User: An arginine on a target loop, met by acidic side chains from the binder, marks this site on a bacterial bifunctional enoyl-CoA hydratase/phosphate acetyltransferase. How does the 71-residue minibinder sit there?

Target sequence: MQYFDLLIEKILDSGRRRMAVVAAQDENVLLSVDKAATLGIVDPILIGRRKDIIEIGNRCGVRTEQYEIIDEVDDVAACNLAVRLIRQGYADAIMKGLVGTAYVLKAILNRETGIRDKDLMSYIGLFFVSRFNRPLIMTDTAICIAPDLKTKKLIIENAVNAAHLLGIDEPQVACVCALEKVNPAMQATVDAEALVQMNRDGELTGCRVGGPFALDNALFQDAARHKGITDPVAGHADILLMPNIEAGNMLYKAFAFLCEFPGAGIALGAKAPVIMPSRSDTKETKLNSITLALFLAAEQERREAER

Starting binder: DDDLYDKLDDKMEEAVKALDNGDIEKAIEKLEEVRKIARKEMKKEDSNELIGIDQMAELAIFQLKNGLLNE

Co-folded model of the target and the binder:
């Protein structure tokens, strides 16, 4: 049984959830959404140009009329509607369709009408790495282009919250750099040192932060020992903090396409999870991303009910 | 403070209107103004909300400059 199948089982035990699909007039979006609905993971709400949604569905074999469709030809209004459905408790997640990421994020972050939970939206990739027999989170892979220190702290906090919902109580956060030593000419290593200090000082909690590390030192105990690294995070990373989007995106794609690890990607920081698939994401990655989003929503609801 | 966020919202709406008119360069210009305002105020005081606005605008500019309107 694969890792994401286990998440599906837990979603099915927790009841039905609804997902607002913004600008749903896209073949790959409709195919992945229909598969998720057929598996019972989610009840989709298709928002967008009704005529195009129906026409595209007919061409690709998705019976869109079995789902709720809300006709909205204006993309900004569609994003705002999806956010409103979350605020009203009618929907539990948002999936981006044929609309720019920035429009969805603008609607989410609006002070009066939005669904901010954190002030920063950030992106995680989650892959099940069979060699380690555990999930590995990498961030940010798709939203924060060149984060500074304060932004990196917020990125970690978002990823740590997701790790907690996944049952990782003290995620080990590795600040990945090209070097395992602080070098003033390499800002990522300076930021890593500062983030470790914030963790020691209690400013950044719920995790253990280590770094700077090269990737092999973050992931492999033998590589860390060979270098004489004694930081307890080394070799045990649950979360890889990438130095910038280029590093994060390249590693995401290496895991997805070269290694073919089962993986998912979602945006965090809103009151509901946000699925923002790239055009290059496979059908399986899109399905896994919906699965991860709905699992996090279900687990968040469960924990709030127990309080 | 409320005047600041109203100003940021107005600049964002100007960017969206420029996109609706097909004026990508003007949209980028307005988003750069959002970033400039946010970063100036971030020097005065810590604000996670301003960090979020700045990062959103940065992503939007990146997508527009690289023709990734639907990414």

Reply: All structures and outcomes here are predictions, with no measured affinities behind them. That arginine, R111, forms salt bridges with binder D2 and E49. The binder's first helix also covers target Y103 and K106, its third helix crosses target L105, L109, L120 and I145, and its tail hydrogen-bonds to target G100 and T101.

User: Each round edits the running best. What does V16I/F62L do to the starting design?

Reply: Predicted affinity falls, so the start remains the running best. Binder V16, in the first helix, rests against target Y103, and F62, in the third, against target I145. The variant cannot be placed reliably, leaving the cause unclear.

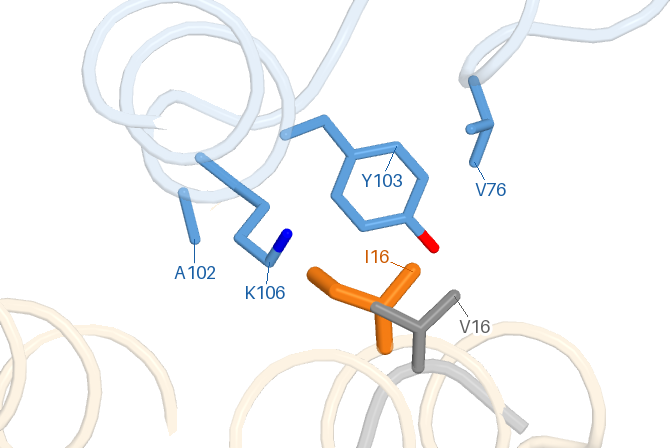
V16I near target V76, Y103 and K106, with the old side chain gray, the new one orange and target residues blue. In every panel, a dashed line is a polar contact in that particular model; only those that persist from model to model count as bonds in the text.

User: What about M56F, in the third helix?

Reply: The modelled interaction gets stronger, and M56F is carried forward. Methionine lies against target L105, K106 and L109; phenylalanine keeps those neighbours and adds A102, while binder V16 gains contact with target K106. The broad, rigid ring probably covers this largely nonpolar helix face more fully.

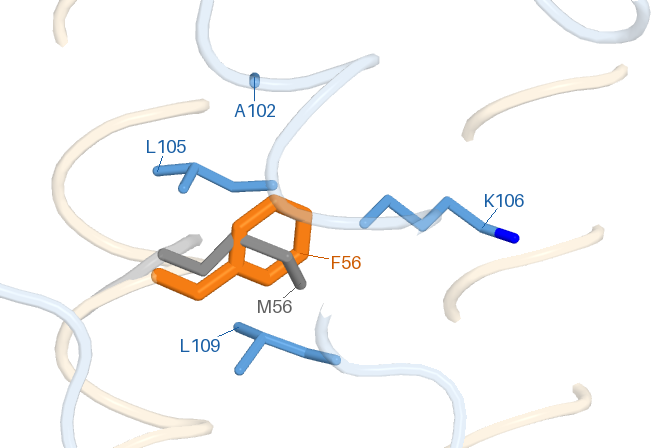
M56F beside target A102, L105, K106 and L109.

User: And Q55D, next door?

Reply: It lowers predicted affinity and is dropped. Glutamine touches target L120 and T151, whereas aspartate keeps L120 and trades T151 for C144. A shorter, charged side chain may be costly among these uncharged neighbours.

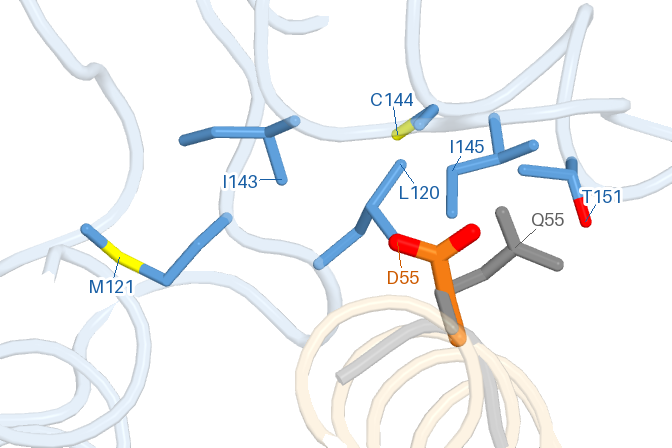
Q55D with target L120, C144 and T151.

User: How does E49F/N70Y fare?

Reply: The modelled interaction weakens, and neither edit stays. In the third helix, binder E49 forms salt bridges with target R111 and R116, but phenylalanine only leans on R116. In the tail, tyrosine settles against target L98 and V99, which asparagine merely grazes. The lost charge pairing plausibly outweighs that gain.

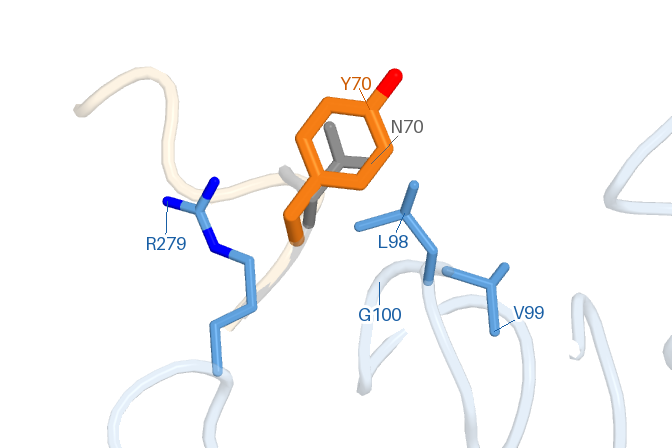
N70Y near target L98, V99 and G100.

User: What happens with E49F/A60S?

Reply: Predicted affinity falls sharply, so the running best stands. E49F again removes the acid facing the target arginines, and A60S makes a third-helix position that brushes target A102 more polar. Without a dependable model of the complex, the blame cannot be divided.

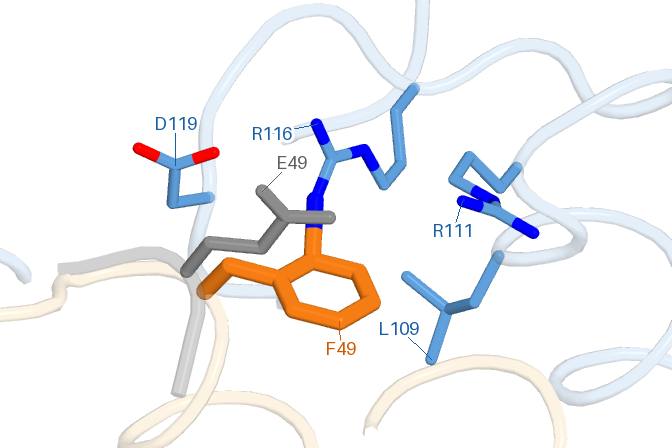
E49F with target L109, R111 and R116.

User: And Q55E/E71I?

Reply: The modelled interaction gets much weaker, and both are discarded. Binder E55 keeps target L120 and T151, adding C144 and a hydrogen bond to T151. At the binder's tip, E71 touches target R279 and has backbone hydrogen bonds to K96 and T101; isoleucine instead meets A142 and bonds through its backbone to S278. Either the shifted tail or the new charge at 55 could be responsible.

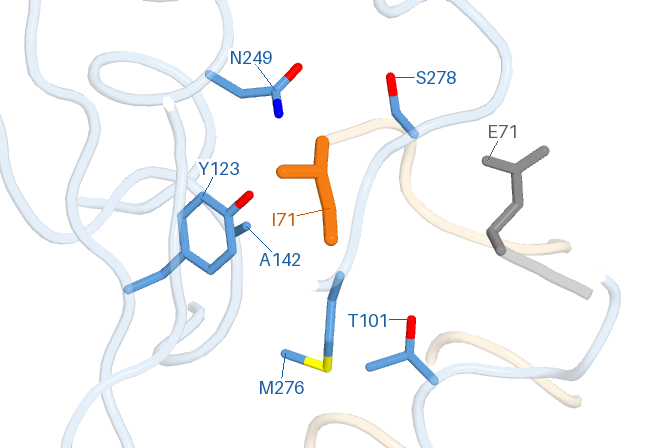
E71I near target T101, A142 and S278, with the old binder laid onto the new pose.

User: What comes of L19A/E71R?

Reply: Predicted affinity rises, and both edits join M56F in the running best. Alanine, in the first helix, still touches target Y103. Arginine stays against target R279 but loses the backbone hydrogen bonds. Elsewhere, binder D6 gains a salt bridge to target R111, and binder D9 pairs with target K106 and touches R111. Those gains may explain the rise, though neither edit can be credited alone.

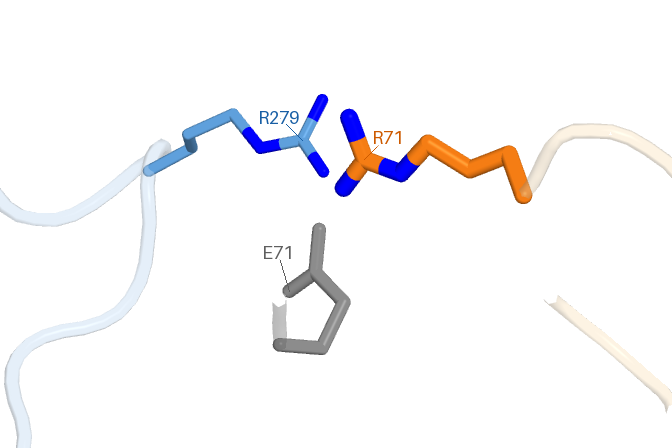
E71R beside target R279, with the old binder laid onto the new pose.

User: How about D46E/E49W?

Reply: There is a large fall in predicted affinity, so the pair is dropped. Binder D46, in the loop before the third helix, pairs with target K150, while the longer glutamate finds no lasting partner. Tryptophan touches target R111 but cannot replace E49's salt bridges, and binder D6 loses its own. New hydrogen bonds elsewhere apparently do not compensate.

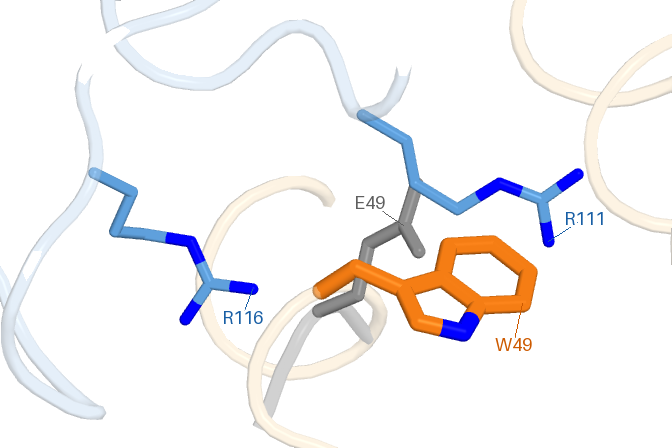
E49W with target R111 and R116, the old binder superimposed on the new pose.

User: What does G52N do?

Reply: It greatly weakens the modelled interaction, and glycine stays. Binder G52, in the third helix, only skims target D119 and L120. The variant has no trustworthy placement, but one possibility is that the helix sits too close here to admit asparagine.

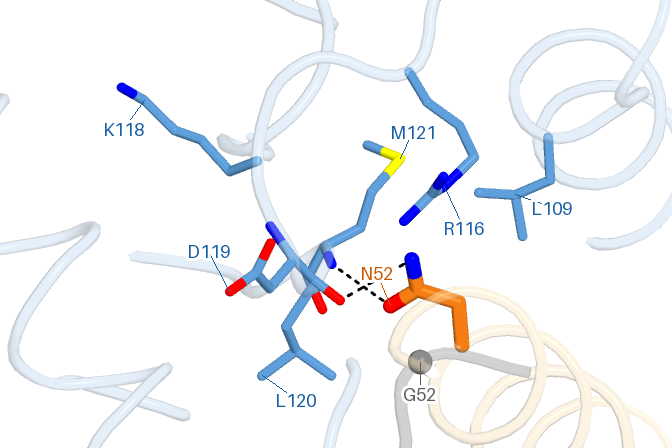
G52N among target L109, R116, D119 and L120.

User: And N48P?

Reply: Predicted affinity drops steeply, and the edit is set aside. Early in the third helix, asparagine contacts target D119 and L154; proline keeps D119 and swaps L154 for R116. Other contacts form along that helix, but binder D6 and D9 lose their salt bridges. Proline restricts the backbone and may shift how the binder sits.

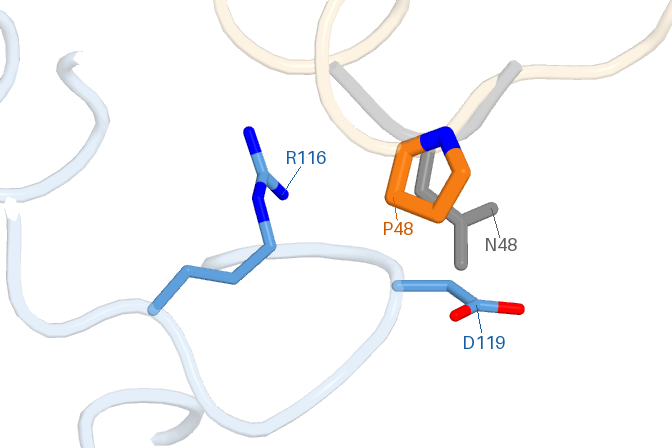
N48P near target R116 and D119, with the old binder laid onto the new pose.

User: What about Y5W, in the first helix?

Reply: The modelled interaction gets weaker, so tyrosine is retained. Either ring lies against target R111, but with tryptophan, binder D6 and D9 lose their salt bridges to target R111 and K106. The bulkier ring may disturb that charged network.

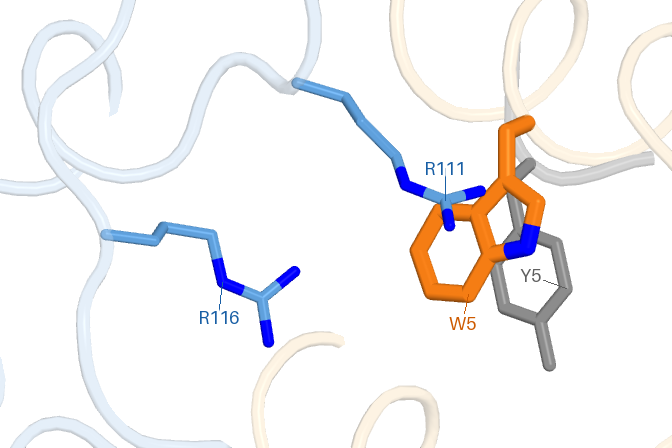
Y5W beside target R111 and R116.

User: How does the round with E58I/Q63M go?

Reply: Predicted affinity falls a long way, and neither is kept. In the third helix, binder E58 rests on target I145, and binder Q63 hydrogen-bonds to the backbone of target A102. Methionine is a poor substitute for that bonding amide, but the complex is too uncertain to show what matters.

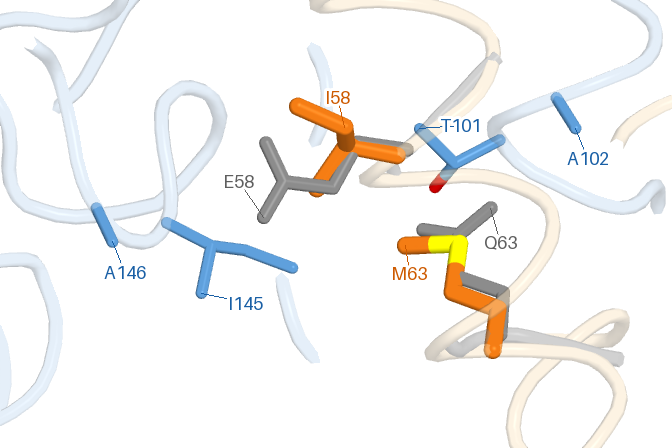
Q63M and E58I with target T101, A102, I145 and A146.

User: And F56I/R71K?

Reply: A much weaker modelled interaction leaves the running best unchanged. Isoleucine holds target L105 and L109 but gives up the ring's contacts with A102 and K106. Lysine loses target R279 and finds no stable replacement. Poorer coverage of the target helix probably contributes, though the edits are not separated.

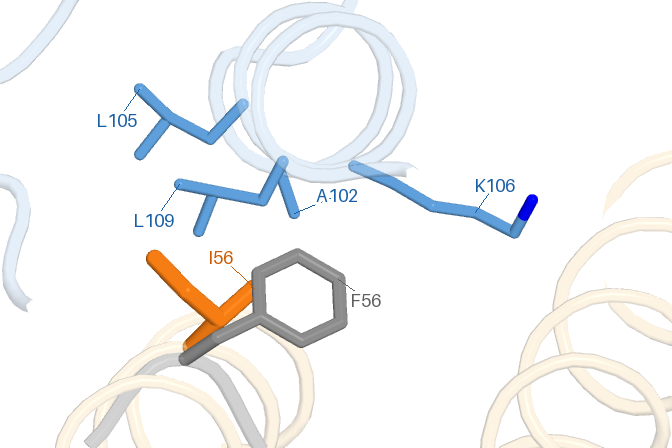
F56I against target A102, L105, K106 and L109.

User: What about E49G/F56L?

Reply: Predicted affinity falls heavily, and both are rejected. Glycine removes the acid that pairs with target R111 and R116 and tends to destabilize helices, while leucine replaces the ring reaching from target A102 to L109. No reliable arrangement emerges to distinguish these explanations.

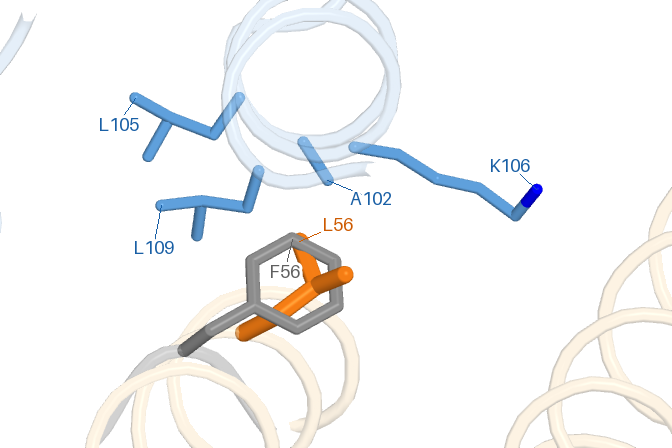
F56L near target A102, L105, K106 and L109.

User: What does E13D/R71E do?

Reply: The modelled interaction strengthens, making this the running best. In the first helix, binder E13 hardly reaches target K106 and N110, whereas aspartate lies against K106 in a salt bridge. Where arginine only touches target R279, the restored glutamate forms a salt bridge and regains the backbone hydrogen bond to target T101. Both edits bring opposite charges together, so either may help.

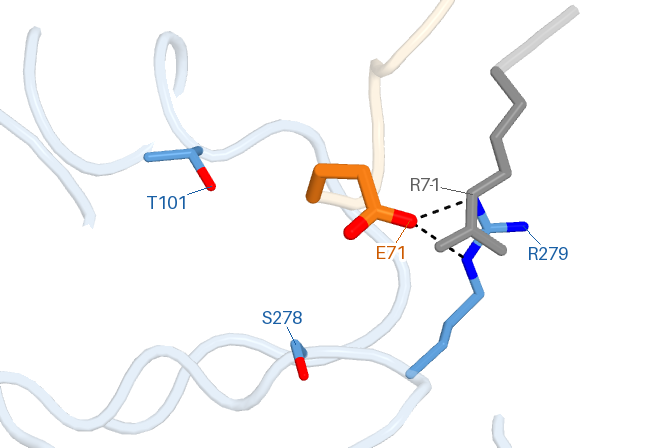
R71E with target T101, S278 and R279, the old binder superimposed on the new pose.

User: And N48P/N70Y?

Reply: Predicted affinity falls markedly, so the pair is not carried forward. Proline keeps target D119 but loses L154, and tyrosine firms up asparagine's glancing contact with target V99 and G100. Binder D6 and D9 lose their hold on target R111. N48P is the likelier cause, given its earlier result alone.

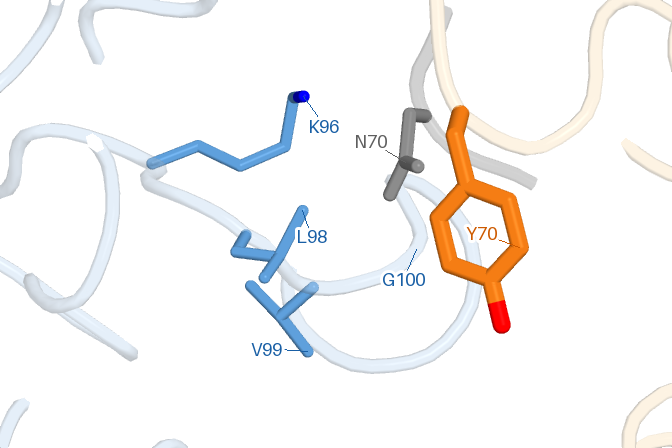
N70Y beside target K96, L98, V99 and G100.

User: Which design is best overall?

Reply: The one carrying E13D/L19A/M56F, with position 71 back at its original glutamate. Its predicted affinity is far above the start's, and its interface is modelled with confidence.

Final binder: DDDLYDKLDDKMDEAVKAADNGDIEKAIEKLEEVRKIARKEMKKEDSNELIGIDQFAELAIFQLKNGLLNE

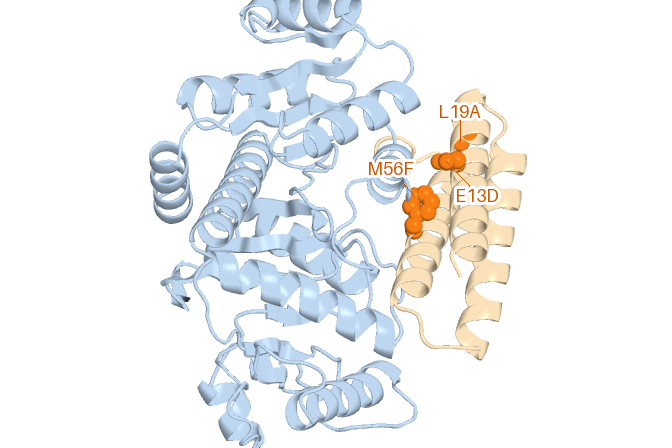
The whole final complex, with the target pale blue, the binder pale orange and side chains that differ from the start as orange spheres.

User: So what does this target want from a binder?

Reply: The predictions favor a nonpolar centre ringed by acids. At the centre, binder F56 spreads an aromatic ring over target A102, L105, K106 and L109, while binder L59 and F62 cover the patch at target I143 and I145. Around it, binder D2, D6 and E49 pair with target R111, and E49 also with R116. Binder D9 and D13 meet target K106, D46 meets target K150, and E71 meets target R279.

Single edits favor keeping tyrosine at binder position 5, asparagine at 48, glycine at 52 and glutamine at 55, over tryptophan, proline, asparagine and aspartate respectively. Paired edits suggest, less directly, avoiding loss of the acid at 49 or a smaller aliphatic side chain at 56. Extra nonpolar bulk is no general remedy: every round that puts it in place of a polar interface residue lowers predicted affinity.